Researcher: The surface this nanobody covers is a mostly helical patch, with an adjoining loop, on a BolA-like protein from Panagrolaimidae.

The target sequence is: MTTQQTIKEKLELNLDTDIVQVHDLSDGCGDKYDIVVAAARFKDMNTLARHRLIHSILKQELKFAHAVTLHTFSIEEYEKAVEFQIPKKKVLESLEDPKSA

The starting nanobody is: QVQLVESGGGLVQAGGSLRLSCAASGFTSGTPAMAWFRRAPGKEREFVAAISGRRGKAYYADSVKGRFTISRDHAKNTVSLQMNSLRPEDTAVYYCAALRAGGGDTESEEGYAYWGQGTRVTVSA

Predicted complex (target, then binder):
């Protein structure tokens, strides 16, 4: 089982959530992680408390990482963030064909 | 205080089925993740299966995938392990465990704060 999968499973079990994404940005070397997690438990926790809890859960897995980016959400925050993160295709309205003039 | 009590162990023939149950009491808040571990004679205790708290998502050791099913009944505060297609190598004492509130390694004994006394399962050829 990969370290990414171990991280995902530990967060899912510890935080009782399915909303966990783990990206190893170091091509499997384990040096740099980007982690997204949303959990109901986070509702009344500030960002510092959330990050402390996650580092406590993942103490062994993150022991040798140089950089860890945590994106934490309560369920309400996650729903709002997903709604606002609708991918926008690049729409170029400013260029017109000169012929149409 | 937290108490975990396993039941349902016994003697069964290979190919048979058995259902273990773990009654949990004494948790003051939350619904912790729960796991089953087992210890075969002469071996160290090994992870079998885990189930998350309210969402009830199940995780299994490779050796039992497809044969064992972990489930929980929140109304009865019980966690069950349905064991099908049993093999002699499944012979072990089976232990119920509850995950630490502060978090831990879900496939290691050290991740779990509370343990039951164990229930013996013997699978005859």
């Amino acid at each position: 089982m990969t370290t990414q999968q171990t991280i995902k499973e530990k967060l899912e079990l510890n935080l009782d959530t399915d909303i966990v994404q783990v990206h190893d940005l170091s091509d499997g070397c384990g040096d740099k992680y980007d982690i997204v997690v949303a959990a109901a438990r986070f509702k009344d926790m500030n960002t510092l408390a959330r990050h402390r809890l996650i580092h406590s859960i993942l103490k062994q897995e993150l022991k040798f990482a140089h950089a860890v980016t945590l994106h934490t959400f309560s369920i309400e925050e996650y729903e709002k963030a997903v709604e606002f993160q609708i991918p926008k295709k690049k729409v170029l309205e400013s260029l017109e064909d000169p012929k149409s003039a | 205080q937290v108490q975990l009590v396993e039941s349902g162990g016994g003697l069964v023939q290979a190919g048979g089925s058995l259902r273990l149950s773990c009654a949990a009491s004494g948790f003051t808040s939350g619904t912790p993740a729960m796991a089953w571990f087992r210890r075969a004679p002469g071996k160290e205790r090994e992870f079998v299966a885990a189930i998350s708290g309210r969402r009830g998502k199940a995780y299994y050791a490779d050796s039992v995938k497809g044969r064992f099913t972990i489930s929980r009944d929140h109304a009865k505060n019980t966690v069950s392990l349905q064991m099908n297609s049993l093999r002699p190598e499944d012979t072990a004492v089976y232990y119920c465990a509850a995950l630490r509130a502060g978090g831990g390694d879900t496939e290691s004994e050290e991740g779990y704060a509370y343990w039951g006394q164990g229930t013996r399962v013997t699978v005859s050829a």

Numbering is sequential along each chain, not an antibody scheme. How do the two meet?

Modeller: Every structure and every verdict on binding here comes from computation, not measurement. In the starting model, side chains from all three of the binder's CDR loops gather around the target's hydrophobic Leu13. The backbone of CDR2 hydrogen-bonds to target Asp16, and that of CDR3 to target Asn14 and Ser56.

Researcher: Each candidate makes one substitution in the binder, starting from the best design so far. What does p.Gly104Val do in CDR3?

Modeller: It is predicted to be very harmful. The glycine's backbone hydrogen-bonds to target Asn14, and with valine the binder has no reliable placement. Glycine may allow a loop shape that this bond needs and a branched residue resists.

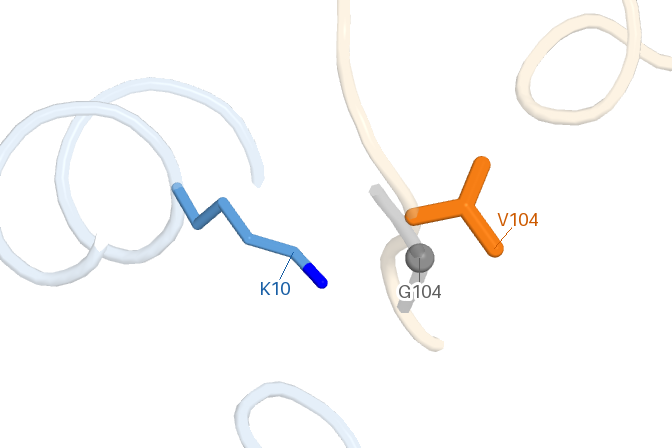
The site of p.Gly104Val, with the old residue in gray, the new side chain in orange and target Lys10 in blue. Dashes in these pictures mark polar contacts in a single prediction; a bond that most other predictions lack is treated as absent in the text.

Researcher: What about p.Arg55Tyr, in CDR2?

Modeller: This is predicted to be harmless, with no real gain, so arginine stays. Both residues lie against target Asp16 and bond to it through their backbone. Tyrosine trades contact with target Thr17 for contact and a hydrogen bond with Asp18, while binder Lys57 settles against target Glu12. The exchanges appear to balance.

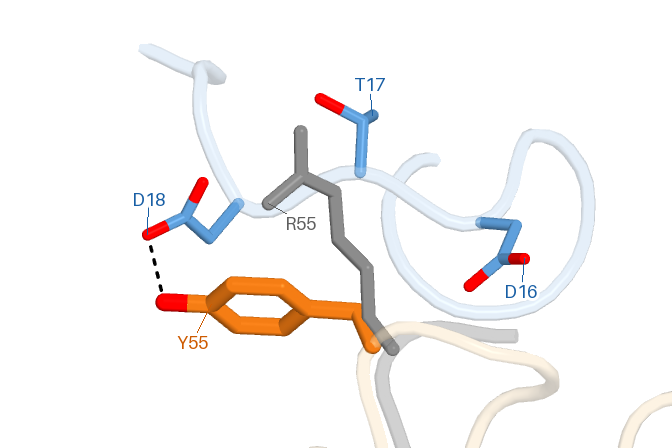
The p.Arg55Tyr substitution beside target Asp16, Thr17 and Asp18.

Researcher: And removing that side chain, with p.Arg55Gly?

Modeller: The prediction is that it is harmful. No dependable arrangement emerges to compare with arginine's contacts at target Asp16 and Thr17. Since tyrosine serves and glycine does not, a substantial side chain may matter more than charge, either by covering the target or by steadying the loop.

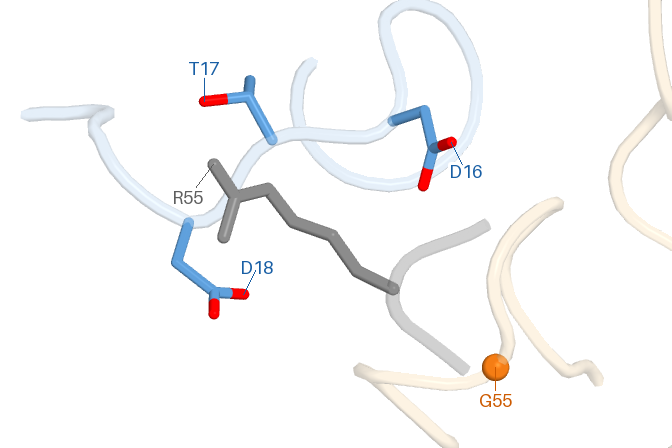
The p.Arg55Gly candidate laid onto the earlier pose, with target Asp16, Thr17 and Asp18.

Researcher: How does p.Arg100Phe fare in CDR3?

Modeller: It is predicted to be severely harmful. The arginine only grazes target Asn14, yet the phenylalanine candidate cannot be placed with confidence. The contacts do not explain so large a loss.

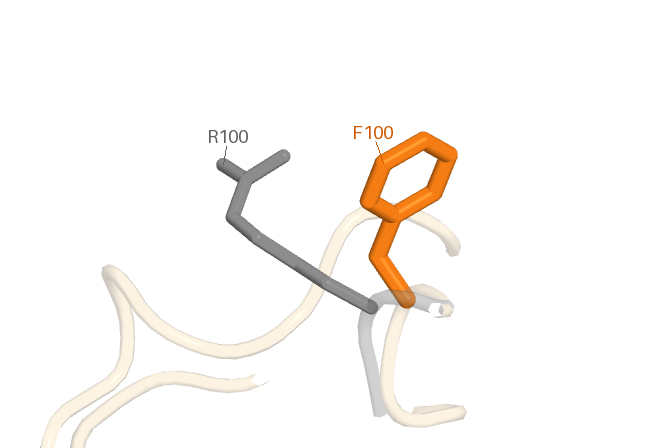
The p.Arg100Phe candidate laid onto the earlier pose, with no target residue near enough to draw.

Researcher: In CDR1, what comes of p.Ala33Ile?

Modeller: That is predicted to be helpful, and it gives the new best design so far. Like alanine, isoleucine rests on target Leu13, but it offers more hydrophobic surface. The binder also shifts: its Lys57 now lies against target Glu12, its Tyr59 against target Lys10, and its Lys65 against target Met1. Binder Tyr59 loses its hydrogen bond to target Glu12, and target Asn14 loses both its contact with binder Leu99 and its bond to binder Gly104. The gain could reflect the local fit, the shift or both.

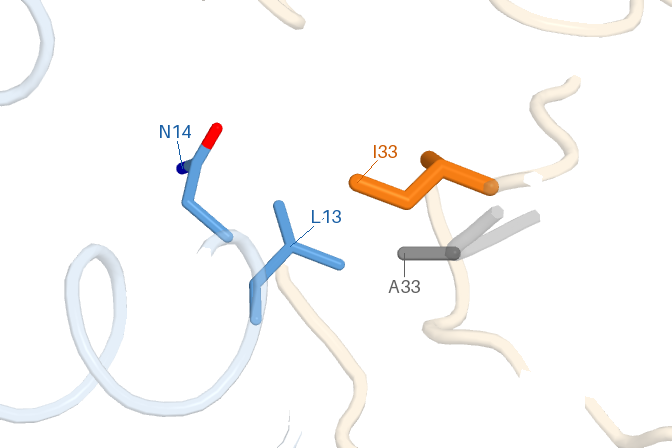
The p.Ala33Ile substitution with target Leu13 and Asn14.

Researcher: With binder Ile33 carried forward, what does p.Ser52Phe do in CDR2?

Modeller: A strongly harmful effect is predicted. The serine touches target Leu13 and Asp16 and hydrogen-bonds to the aspartate. With phenylalanine, no convincing complex forms in the model. The ring lacks the hydroxyl and is probably too large for the space.

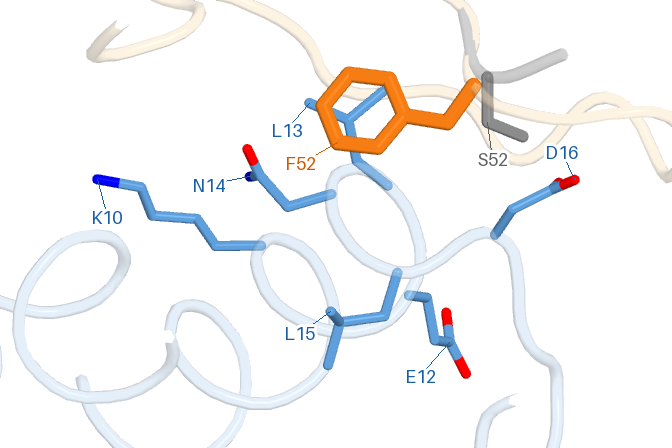
The p.Ser52Phe candidate laid onto the earlier pose, near target residues including Leu13 and Asp16.

Researcher: Back in CDR1, how does p.Ile33Met compare?

Modeller: Methionine is predicted to be very harmful. Isoleucine sits against target Leu13, whereas this candidate finds no trustworthy position. Hydrophobicity alone seems insufficient: alanine and isoleucine are both compact, and the longer, more flexible methionine may fit poorly.

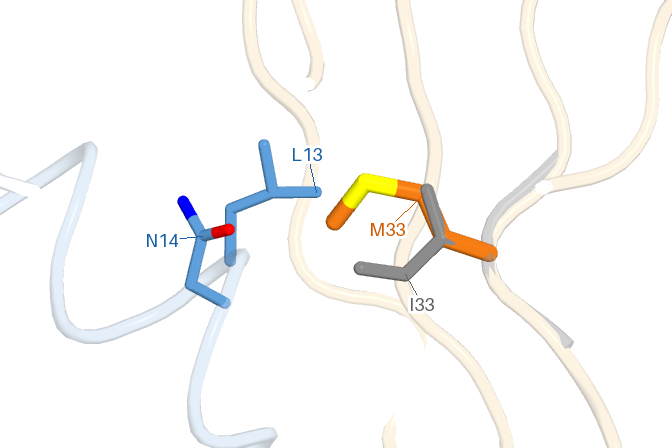
The p.Ile33Met candidate overlaid on the earlier pose, with target Leu13 and Asn14.

Researcher: What happens with p.Ala50Phe, in CDR2?

Modeller: It too is predicted to be highly harmful. The alanine's methyl group meets target Leu13, and with phenylalanine the docking becomes uncertain. A plausible reading is that the ring takes up room the leucine needs.

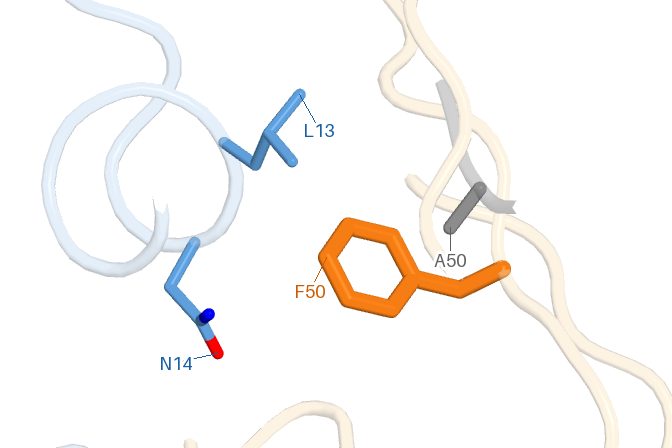
The p.Ala50Phe substitution near target Leu13 and Asn14.

Researcher: And p.Thr106Asp, in CDR3?

Modeller: The model rates it as very harmful. Threonine contacts target Leu13, while the aspartate candidate has no settled placement. Aspartate lacks threonine's methyl group and would bring a charge against a hydrophobic side chain, which is likely to be costly.

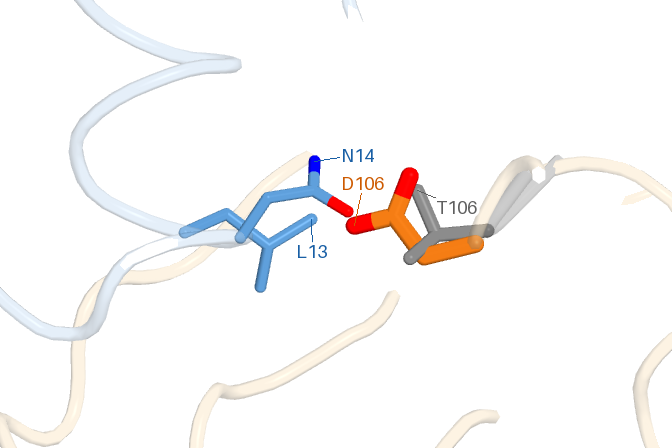
The p.Thr106Asp candidate laid onto the earlier pose, with target Leu13 and Asn14.

Researcher: What does p.Ala50Val give?

Modeller: It is predicted to be sharply harmful. Alanine's contact with target Leu13 gives way to a complex too uncertain to interpret. Valine is only modestly larger, so space here seems very limited.

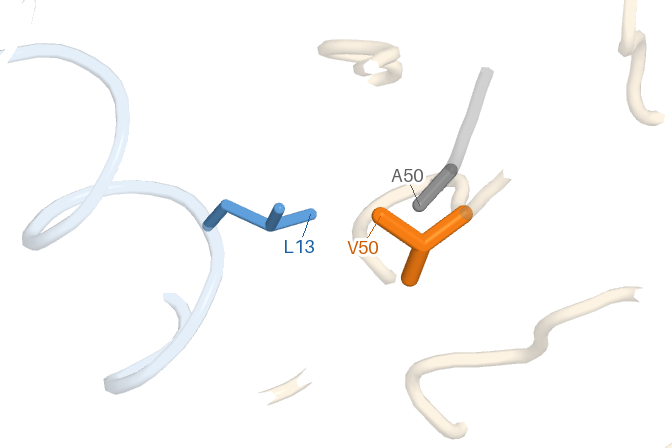
The p.Ala50Val substitution beside target Leu13.

Researcher: How does p.Arg55Gly behave now that the binder has Ile33?

Modeller: Again it is predicted to be harmful. Here arginine touches target Asp16 and Thr17, bonds to Asp16 through its backbone, and forms a salt bridge with Asp18. Glycine keeps no lasting contact. Binder Ile33 gains contact with target Asn14, and binder Arg54 gains contact and a salt bridge with target Asp16. However, binder Ser52 no longer packs against that aspartate, and binder Tyr59 leaves target Leu13. The gains apparently fail to cover the losses.

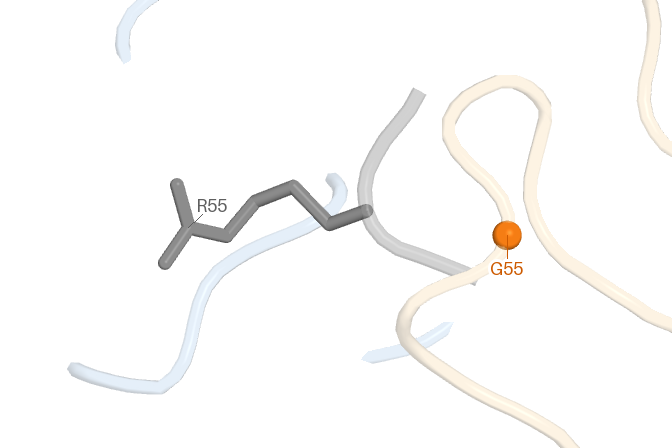
The p.Arg55Gly substitution, with the old binder laid onto the new pose and no target residue close enough to draw.

Researcher: What about p.Ala50Ser?

Modeller: Serine is predicted to be very harmful, and the binder's position becomes unreliable. It is close to alanine in size, but would put a hydroxyl by target Leu13. Taken with valine and phenylalanine, this suggests that the position needs to be both small and nonpolar.

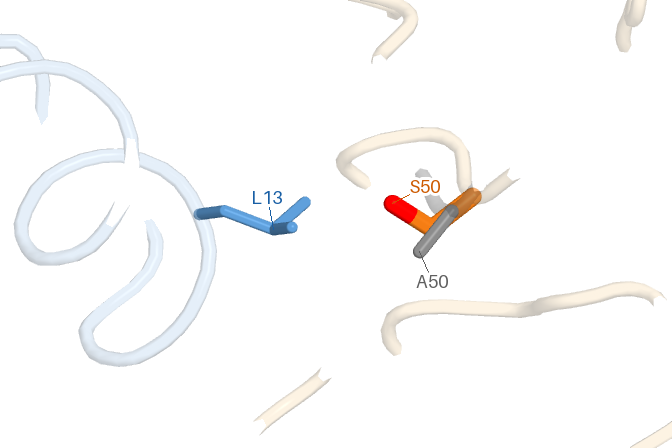
The p.Ala50Ser substitution next to target Leu13.

Researcher: Further along CDR2, what does p.Gly53Pro do?

Modeller: It is predicted to be very helpful, and this candidate becomes the best design so far. Glycine only brushes target Asp16 by this stage, whereas proline sits against it. Proline also restricts the backbone, so it may hold the loop in a shape that suits the target.

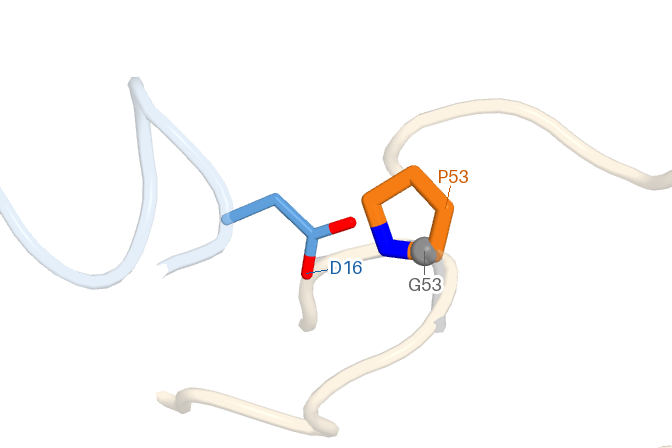
The p.Gly53Pro substitution by target Asp16, with the old binder laid onto the new pose.

Researcher: On the binder with Ile33 and Pro53, how does p.Thr106Tyr fare?

Modeller: It comes out as severely harmful in the prediction. Threonine leans on target Leu13, and tyrosine leaves no credible docking. With aspartate also disfavored, the site probably prefers a compact, uncharged side chain.

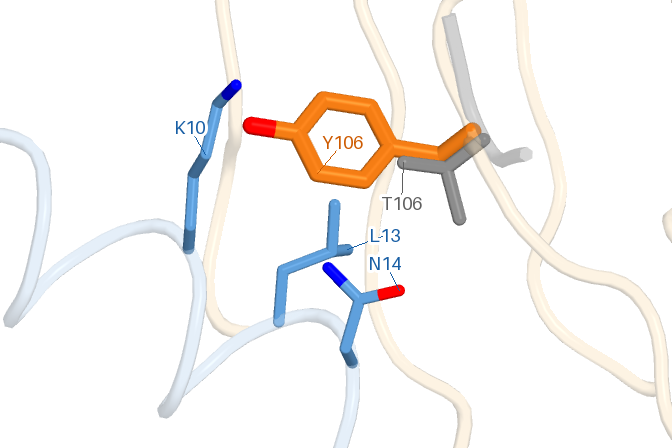
The p.Thr106Tyr candidate overlaid on the earlier pose, with target Lys10, Leu13 and Asn14.

Researcher: And p.Ser52Val?

Modeller: That is predicted to be very harmful as well, with no well-defined complex. Serine fits against target Leu13 and Asp16, and valine's side chain cannot reproduce its hydrogen bond to the latter. Both valine and phenylalanine add bulk and remove the hydroxyl, so either change could be responsible.

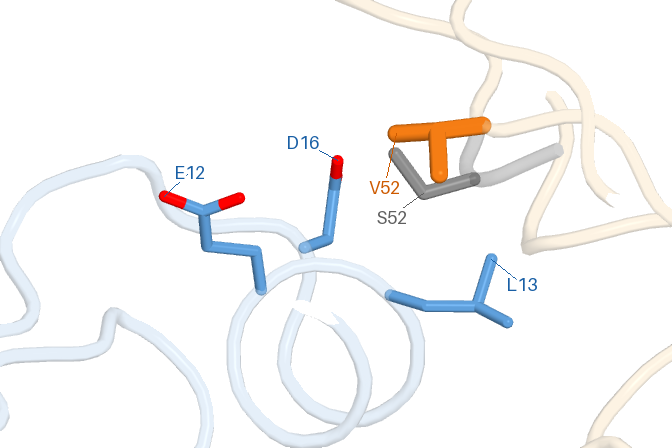
The p.Ser52Val substitution with target Glu12, Leu13 and Asp16.

Researcher: What does p.Gly104Val do in the present design?

Modeller: Here it is predicted to be helpful, and it joins Ile33 and Pro53 in the best design so far. The glycine no longer has a persistent partner, while valine reaches Ser56 and Ile57 on a target helix. Binder Arg55 also picks up contact with target Thr17. In the starting design, where this substitution is very harmful, the glycine bonds to target Asn14. That bond disappears with the shift accompanying p.Ala33Ile, which may free the position for hydrophobic contact.

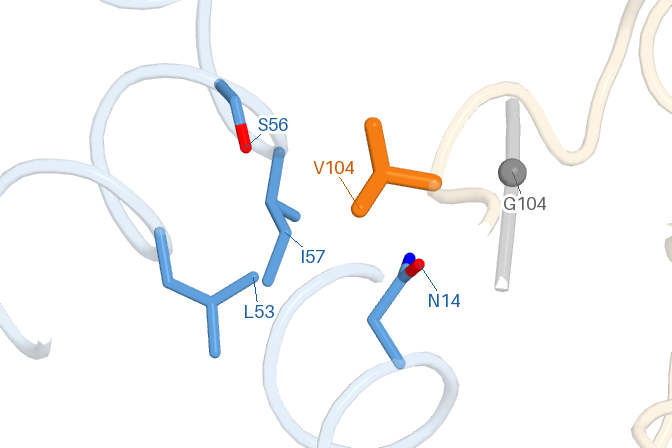
The p.Gly104Val substitution among target Asn14, Leu53, Ser56 and Ile57.

Researcher: Keeping that valine, what follows from p.Lys57His in CDR2?

Modeller: It is predicted to be harmless, ranking about level, so lysine is retained. Both side chains touch target Glu12, Thr17 and Asp18. Histidine replaces lysine's salt bridges to the acidic residues with hydrogen bonds to target Asp18 and the backbone of Thr17. Binder Arg55 loses contact with target Thr17, and binder Tyr59 with target Leu13. The new bonds seem to compensate.

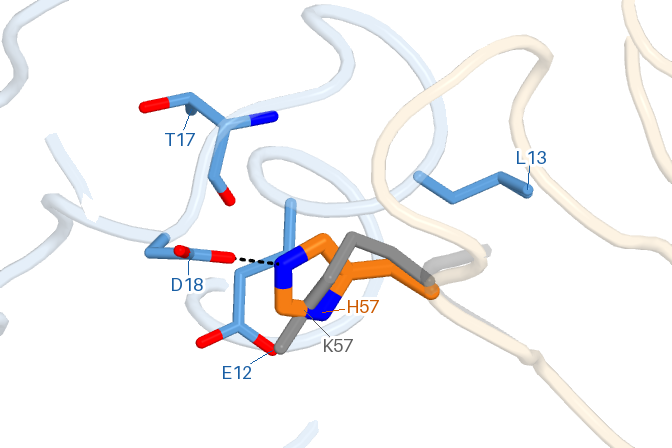
The p.Lys57His substitution with target Glu12, Leu13, Thr17 and Asp18.

Researcher: How about p.Ile51Tyr, in the same loop?

Modeller: The predicted effect is highly harmful. Isoleucine hardly reaches target Leu13, so its contacts do not explain why the tyrosine candidate lacks a reliable fit. It may instead support the binder's own loop structure.

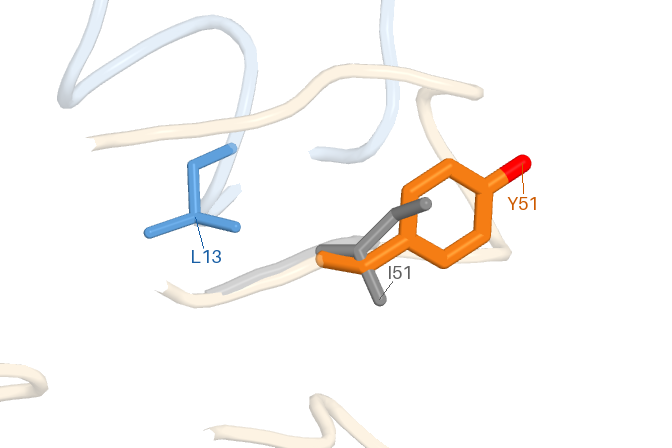
The p.Ile51Tyr candidate laid onto the earlier pose, with target Leu13.

Researcher: Which design is best overall?

Modeller: The one combining p.Ala33Ile, p.Gly53Pro and p.Gly104Val. Its predicted binding is far better than that of the start, and its interface is modelled with confidence.

Its sequence is: QVQLVESGGGLVQAGGSLRLSCAASGFTSGTPIMAWFRRAPGKEREFVAAISPRRGKAYYADSVKGRFTISRDHAKNTVSLQMNSLRPEDTAVYYCAALRAGGVDTESEEGYAYWGQGTRVTVSA

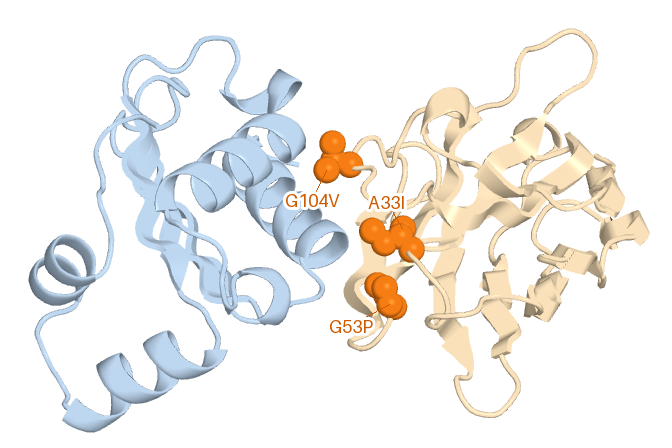
The whole final complex, with the target in pale blue, the binder in pale orange and the side chains that differ from the start as orange spheres.

Researcher: What does this target want from a binder?

Modeller: The predictions favor a close fit around target Leu13, supplied by binder Ile33, Ala50, Ser52, Tyr59 and Thr106. They prefer a compact, branched hydrophobic residue at 33, a tiny nonpolar one at 50, a small hydrogen-bond donor at 52 and a compact, uncharged one at 106.

Along the target's acidic stretch of Glu12, Asp16 and Asp18, they favor proline at binder position 53 and sizeable side chains capable of polar bonds nearby: arginine or tyrosine at 55, and lysine or histidine at 57. Valine at binder position 104 suits target Ser56 and Ile57 once the binder carries Ile33 and Pro53. Modelled salt bridges also join binder Lys65 to target Glu9 and binder Glu107 to target Lys10, though no candidate tests them.

The predictions argue against extra bulk at binder positions 50, 52 and 106, a hydroxyl at 50, a negative charge at 106, methionine at 33 and glycine at 55. They also favor keeping binder Ile51 and Arg100 over the aromatic replacements tried, however little those residues touch the target.